Client: The target is a DNA binding domain protein of the excisionase family from Desulfurispirillum indicum, possibly one domain of a longer chain. The binder is a minibinder built from three helices. Here are the sequences.
Target: MQDKLLPSECHVASSDKGMPDQLIGVNQIAEMLSISKDFVRKLDRTGEMPKSLKLGRRRLWKESEIEEWIARKLESRK
Starting binder: MAAEIRRIIEEAYEIVEEYRRRNRGPDEDELILLGAAYIIRRLARRGPAEARRIYSSIIREFRRRLRRRRLLLR

Modelled complex:
Amino acid sequence: MQDKLLPSECHVASSDKGMPDQLIGVNQIAEMLSISKDFVRKLDRTGEMPKSLKLGRRRLWKESEIEEWIARKLESRK
Amino acid sequence: MAAEIRRIIEEAYEIVEEYRRRNRGPDEDELILLGAAYIIRRLARRGPAEARRIYSSIIREFRRRLRRRRLLLR
């Protein structure tokens, strides 16, 4: 029940929430990060990625959640 | 502007190189993901969604550079 993660409501990227939050799929994530689709699917399967939304047969993520996950991954690289 | 982007790419490479030294045989995608995370973080500080449109192209340039380094190491 604590799925809403709001410790970073102040946003690392933007302080304004007027921007619509886009849903992006595996292809778009792979393109954004310049990695293979298979690698994105591996990250999802192992539970490293944020929780996906299922819309029909498509698996989608909120772009803001992907950006937050990326920021956390950078922090944990040590 | 072009110098700043080049600098960001160089910094991403340094982070990836350090990670590669500490970890045995990391996958190329893992290295790219780490560098991409750094680049996105740096560009997000510059401001709004406009930065979001350009970081894909900058990450592609970083990947191309990383692959050239790997080719030279062979």
What kind of surface does the binder face?

Consultant: A mixed one. One target helix offers E31, M32, L33, F39, K42 and L43, and another offers E63, E67, I70, K73, L74 and R77. Loops add M19, P20, S34, I35 and S36. So greasy patches sit beside acidic, basic and polar spots. In the starting model, binder helix 2 lies over much of the greasy part, while R52 on helix 3 pairs with target E63 and E67.

Client: How firm is the evidence?

Consultant: Structures and outcomes alike are computed, not measured: each predicted gain or loss reflects how a structure prediction model scores the interface of that variant. Whether any of these designs really binds is unknown.

Client: Take the starting design as the parent sequence. The first variant is L34N/A44R, both on helix 2. What happens?

Consultant: It shows a predicted gain, so both changes carry forward. In the parent sequence, L34 rests against target R77, and A44 has no lasting contact. N34 makes only slight contact with target L74, whereas R44 forms a salt bridge with target E67. Opposite charges plausibly help there, but the pair is tested together, so neither change earns the credit alone.

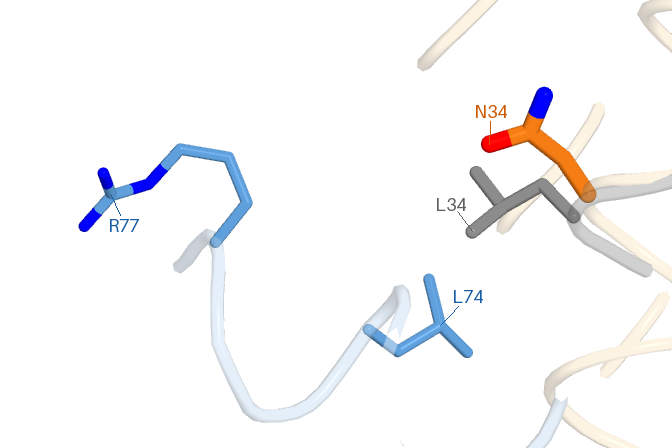
Close-up of L34N, with the old side chain in gray, the new one in orange and target residues L74 and R77 in blue. The close-ups each come from a single predicted structure, whose polar contacts are dashed; the text goes by what most predictions agree on, which may be fewer bonds.

Client: Next is D29S/L33M, also on helix 2. What do those two residues do beforehand?

Consultant: This variant is predicted to diminish binding, and the parent sequence stays. D29 sits against target I35 and F39 and hydrogen-bonds to S36, both to its side chain and to its backbone. L33 rests on target K73. The variant's placement is too uncertain for its new contacts to be read. One inference is that serine, smaller and uncharged, replaces D29 poorly, though L33M may share the blame.

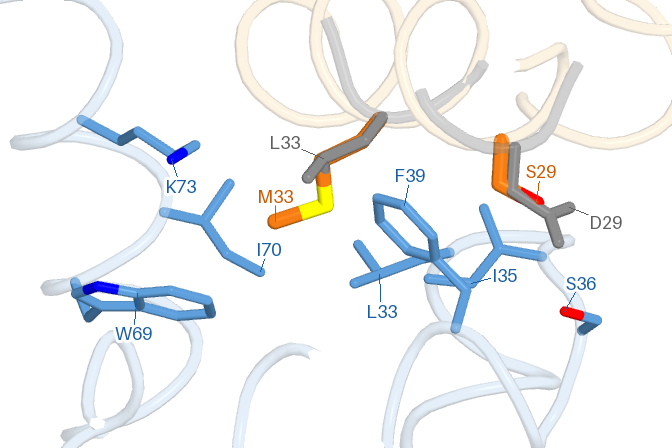
Close-up of D29S and L33M beside target residues L33, I35, S36, F39, W69, I70 and K73.

Client: What about D29S/Y55E, which pairs the same serine with a change on helix 3?

Consultant: A large predicted loss, so neither change is kept. Y55 lies against target M32 and E67 in the parent sequence and also hydrogen-bonds to E67. A glutamate there would put a negative charge near a negative residue, a likely source of trouble. D29S again removes the aspartate facing S36. The model gives no dependable placement, and the two effects can't be separated.

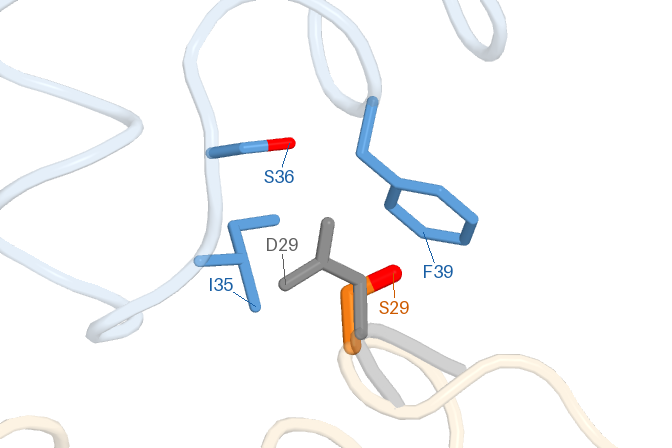
Close-up of D29S, laid onto the parent's pose, with target residues I35, S36 and F39.

Client: Now a broader variant: L33K/A49L/R52N/R63A. L33 is on helix 2 and the rest are on helix 3.

Consultant: Binding is predicted to fall sharply, and the parent sequence is unchanged. R52 pairs with target E67 and also touches E63; R63 lies against target S34; L33 rests on target K73. A49 has no lasting contact to lose. The variant's own interface can't be read with confidence. Still, N52 has no charge to offer the acidic residues, and K33 brings a positive charge towards K73. Either could contribute, but nothing here isolates them.

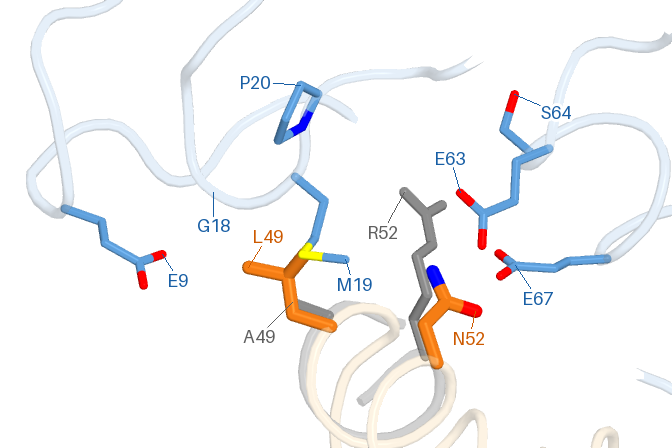
Close-up of A49L and R52N, laid onto the parent's pose, with target residues E9, G18, M19, P20, E63, S64 and E67.

Client: And D29G/L33I/Y55M/I59M? That mixes helix 2 and helix 3 again.

Consultant: Another large predicted loss; none of the four is carried forward. The parent sequence has D29 at target I35, F39 and S36, L33 at K73, Y55 at M32 and E67, and I59 at target L33. Glycine has no side chain to replace the aspartate's hydrogen bonds, which is a reasonable suspect. Without a reliable pose, though, the four changes have to be judged as a group.

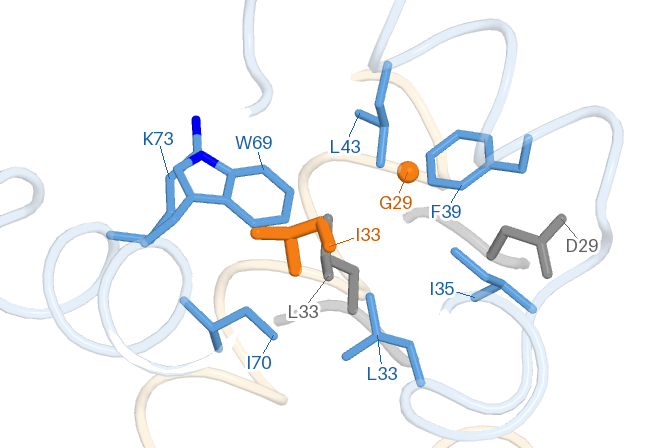
Close-up of D29G and L33I beside target residues L33, I35, F39, L43, W69, I70 and K73.

Client: Then I5L/D27E. I5 is on helix 1 and D27 is in the loop before helix 2. Does a longer acid matter?

Consultant: The variant brings a predicted gain and becomes the parent sequence. I5 has no lasting target contact, and neither does L5. D27 only grazes target F39, while E27 lies against F39 and forms a salt bridge with target K42. The extra length of glutamate probably lets its charge reach the lysine. The contacts point to D27E, although I5L isn't tested apart from it.

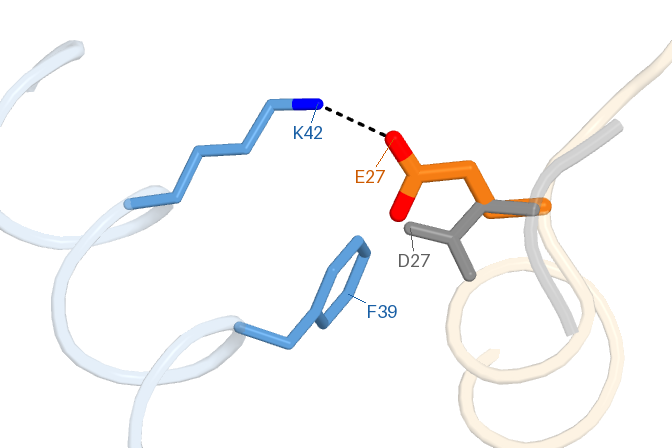
Close-up of D27E beside target residues F39 and K42.

Client: The next variant is I40L/Y55M/I59M/R63K: one change on helix 2, three on helix 3.

Consultant: It is predicted to boost binding, and all four changes are kept. L40 holds the old contact with target I70 and adds E67. M59 still sits on target L33, and K63 keeps both its packing on S34 and its hydrogen bond to that residue's backbone. M55 gives up the tyrosine's bond to E67 and makes only light contact with M32 and L33. R44 also loses its salt bridge with E67. The contacts are a mixed ledger and don't fully explain the gain.

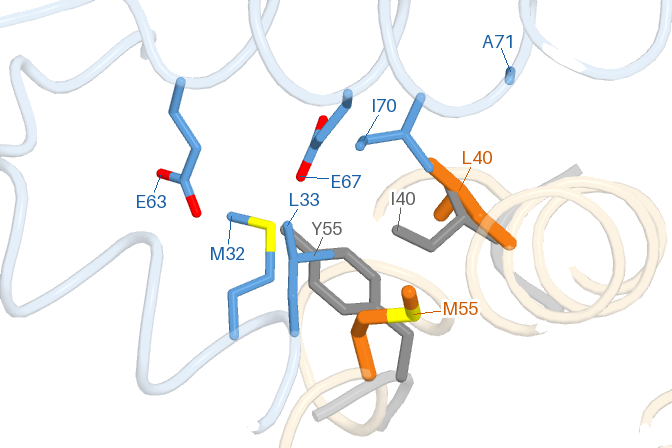
Close-up of I40L and Y55M beside target residues M32, L33, E63, E67, I70 and A71.

Client: How does I9V/R41E fare? One is on helix 1, the other on helix 2.

Consultant: A predicted loss, so the parent sequence stands. Residue 9 has no lasting contact before or after. R41 grazes target L74, and E41 actually packs against it, so the loss isn't explained at that spot. Elsewhere, D29 loses its bond to the S36 backbone, A37 leaves target I70, and L40 leaves E67. Reversing the charge at 41, not far from acidic E67, may be unhelpful, but that is only an inference.

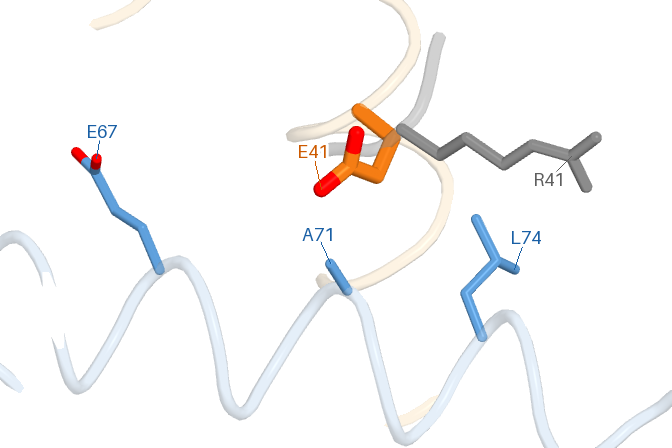
Close-up of R41E beside target residues E67, A71 and L74.

Client: Consider I15L/L71A, on helix 1 and helix 3. Neither residue seems to touch the target much.

Consultant: Neither has a lasting contact in the parent sequence, yet the predicted loss is large and both changes are dropped. L15 gains a faint touch on target L74 and R77, and A71 gains nothing. Meanwhile A37 loses target I70, L40 loses E67, and R52 loses its packing on E63. Alanine is much smaller than leucine, so L71A may disturb the binder's own packing, but the contacts don't prove it.

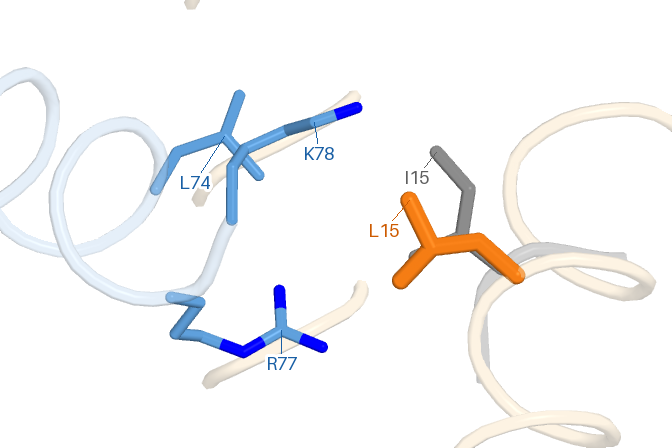
Close-up of I15L beside target residues L74, R77 and K78.

Client: S56A/L66Y puts both changes on helix 3. What follows?

Consultant: A predicted gain, and this variant becomes the parent sequence. S56 brushes target E31 and M32; A56 does the same and also reaches S34. Residue 66 stays clear of the target either way. Elsewhere, P48 now packs on target M19, and the backbone of R60 hydrogen-bonds to S34. Alanine's less polar side chain may suit the spot near M32, but the pair can't be divided.

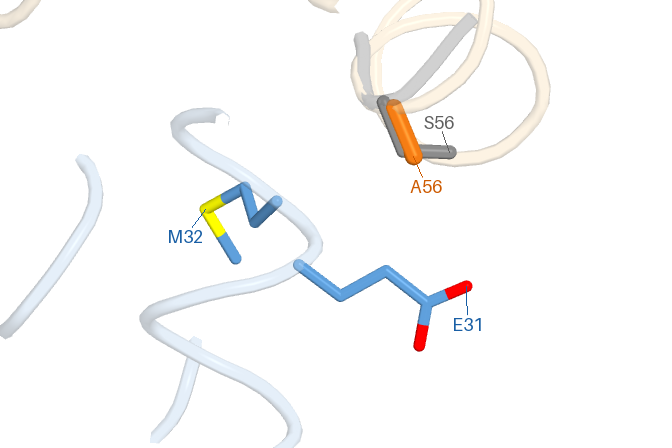
Close-up of S56A beside target residues E31 and M32.

Client: E17I/E30A removes two acids, one on helix 1 and one on helix 2. What is the result?

Consultant: Binding is predicted to drop heavily, and both glutamates stay. E17 has no lasting target contact, and E30 only skims F39, so the parent's contacts don't account for the size of the loss. The variant has no trustworthy pose to consult. Two negative charges disappear together, and which one matters more remains open.

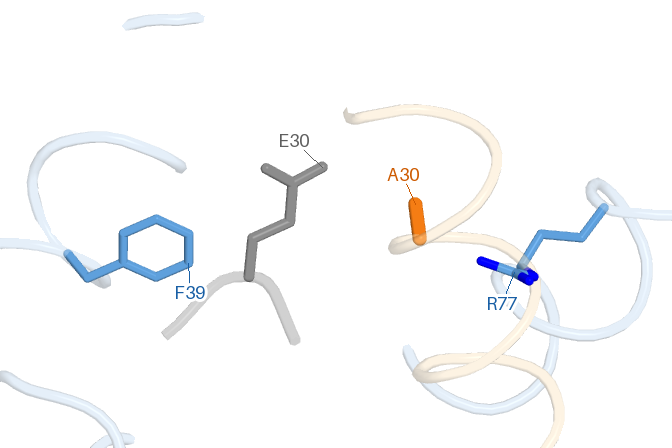
Close-up of E30A, laid onto the parent's pose, with target residues F39 and R77.

Client: I9V/L33V trims a residue on helix 1 and another on helix 2. Is valine close enough to leucine?

Consultant: Not in this pairing: the predicted loss is large, and the parent sequence holds. V9 touches nothing lastingly, as before. V33 keeps target K73 and even adds I35 and F39, so a simple contact tally would mislead. On helix 3, however, R52 loses its bond to the P20 backbone, and the R60 backbone loses S34. Valine's smaller side chain may let the binder settle differently, though that is a guess.

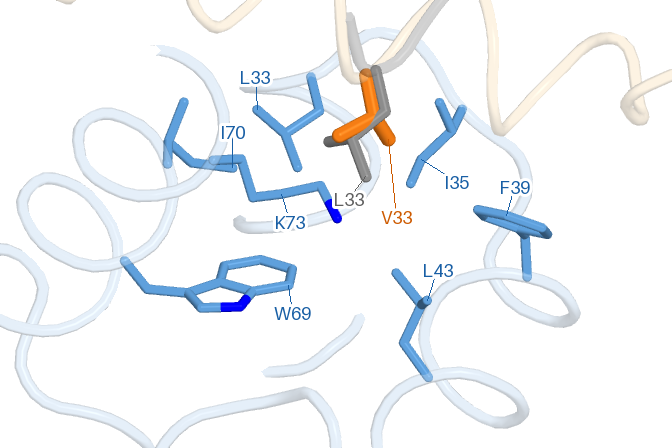
Close-up of L33V beside target residues L33, I35, F39, L43, W69, I70 and K73.

Client: The same valine comes with a helix 3 change in L33V/I54H. What then?

Consultant: Again a large predicted loss, with nothing carried forward. L33 rests on target K73, while I54 has no lasting target contact. The variant's pose is too doubtful to interpret. Histidine is more polar than isoleucine and could upset packing within the binder, but L33V changes at the same time.

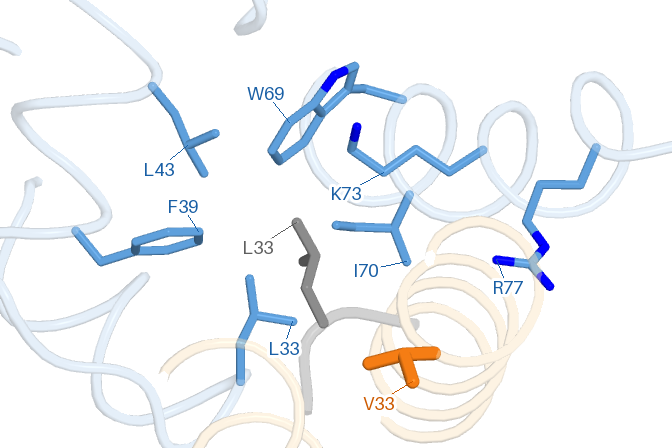
Close-up of L33V, laid onto the parent's pose, with target residues L33, F39, L43, W69, I70, K73 and R77.

Client: And L33V/Y38D, both on helix 2?

Consultant: It is predicted to diminish binding greatly, so the parent sequence remains. Y38 packs on target L74. Aspartate is small and charged, a poor stand-in for an aromatic ring against a leucine. That is a sensible inference, but L33V is present too, and the model offers no firm placement.

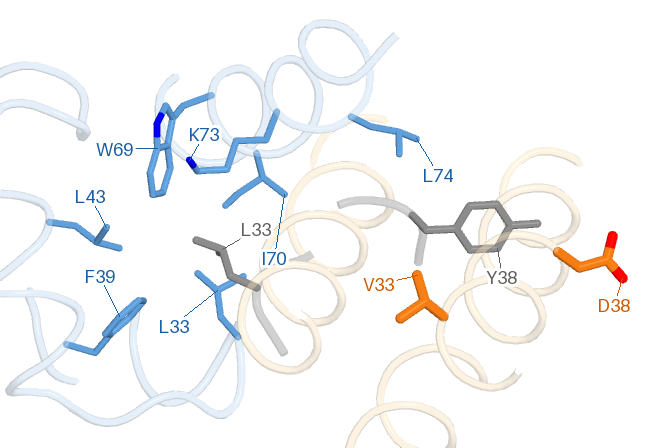
Close-up of L33V and Y38D, laid onto the parent's pose, with target residues L33, F39, L43, W69, I70, K73 and L74.

Client: Now E27I/E30S/R52I/R60K, spread over the loop, helix 2 and helix 3.

Consultant: A large predicted loss, and all four are rejected. E27 holds target F39 and K42. R52 packs on M19 and E63, pairs with E63 and E67, and bonds to the P20 backbone. Isoleucine can't form a salt bridge at either position, which probably costs something. E30 touches F39 only lightly, and R60 uses its backbone to reach S34. No reliable pose shows how the cost is shared.

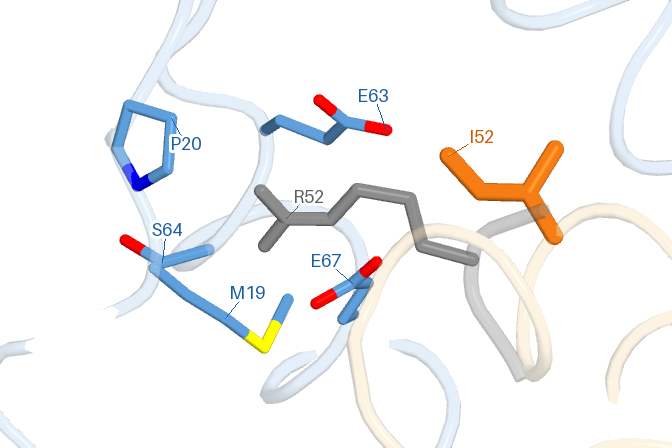
Close-up of R52I, laid onto the parent's pose, with target residues M19, P20, E63, S64 and E67.

Client: What about L40R/R52F/R60K/K63E?

Consultant: Binding is predicted to suffer a large loss, so the parent sequence is kept. L40 packs on target E67 and I70, R52 has the acidic contacts just described, and K63 packs on S34 and bonds to its backbone. Phenylalanine is bulky but uncharged, so it can't replace the arginine's pairing with E63 and E67. That is one likely cost among four simultaneous changes, and the pose is again unclear.

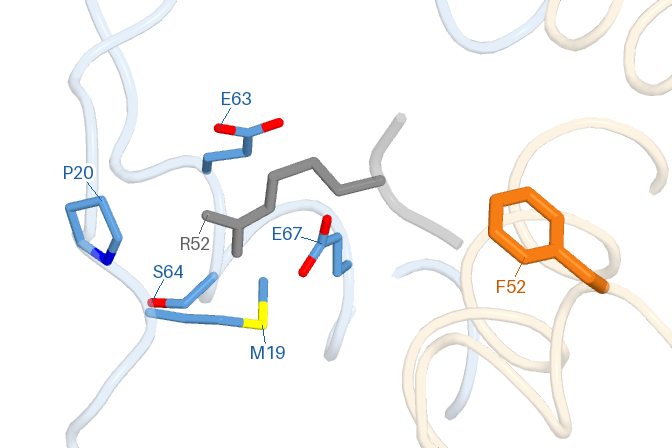
Close-up of R52F, laid onto the parent's pose, with target residues M19, P20, E63, S64 and E67.

Client: Which sequence is the overall best, then?

Consultant: The one from S56A/L66Y, which also carries L34N/A44R, I5L/D27E and I40L/Y55M/I59M/R63K. Over the starting design, its predicted gain is large, and its modelled interface is confident.
Final binder: MAAELRRIIEEAYEIVEEYRRRNRGPEEDELILNGAAYILRRLRRRGPAEARRIMASIMREFKRRYRRRRLLLR

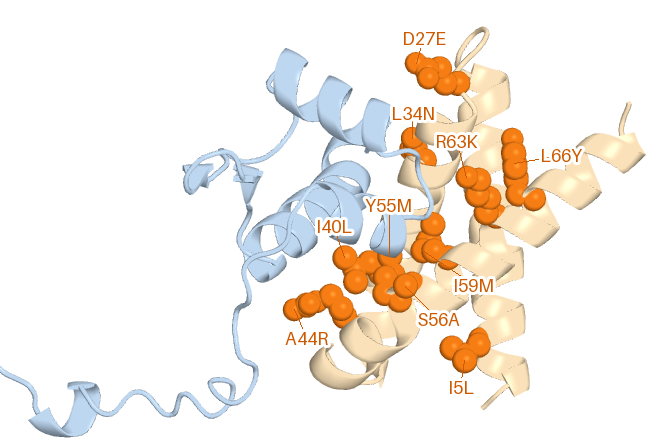
The whole final complex, with the target in pale blue, the binder in pale orange and the side chains that differ from the start as orange spheres.

Client: What does this target want from a binder?

Consultant: The predictions favor charge matched to charge around a greasy centre. Keep arginine at R52, facing target E63 and E67: asparagine, isoleucine and phenylalanine all appear in variants with large losses. Keep an acid at 27, preferably glutamate, near target K42 and F39. Keep D29 by S36, since serine and glycine there appear only in losing variants.

For the greasy centre, keep L33, L40 and Y38 on helix 2 and M59 on helix 3. At L33, methionine, lysine, isoleucine and valine all come with losses, though always alongside another change. At 63, arginine and lysine both serve beside target S34, while alanine and glutamate appear in losing variants.

Client: And what should a designer avoid?

Consultant: Avoid placing an acid near target E67, swapping out the R52 charge, or putting a charge where Y38 meets L74. Be wary of residues that seem idle, too: the variants changing I15 with L71, or E17 with E30, lose heavily despite few direct contacts. Most changes are tested in groups, so these are leanings, not proofs. Testing the changes singly would sharpen them.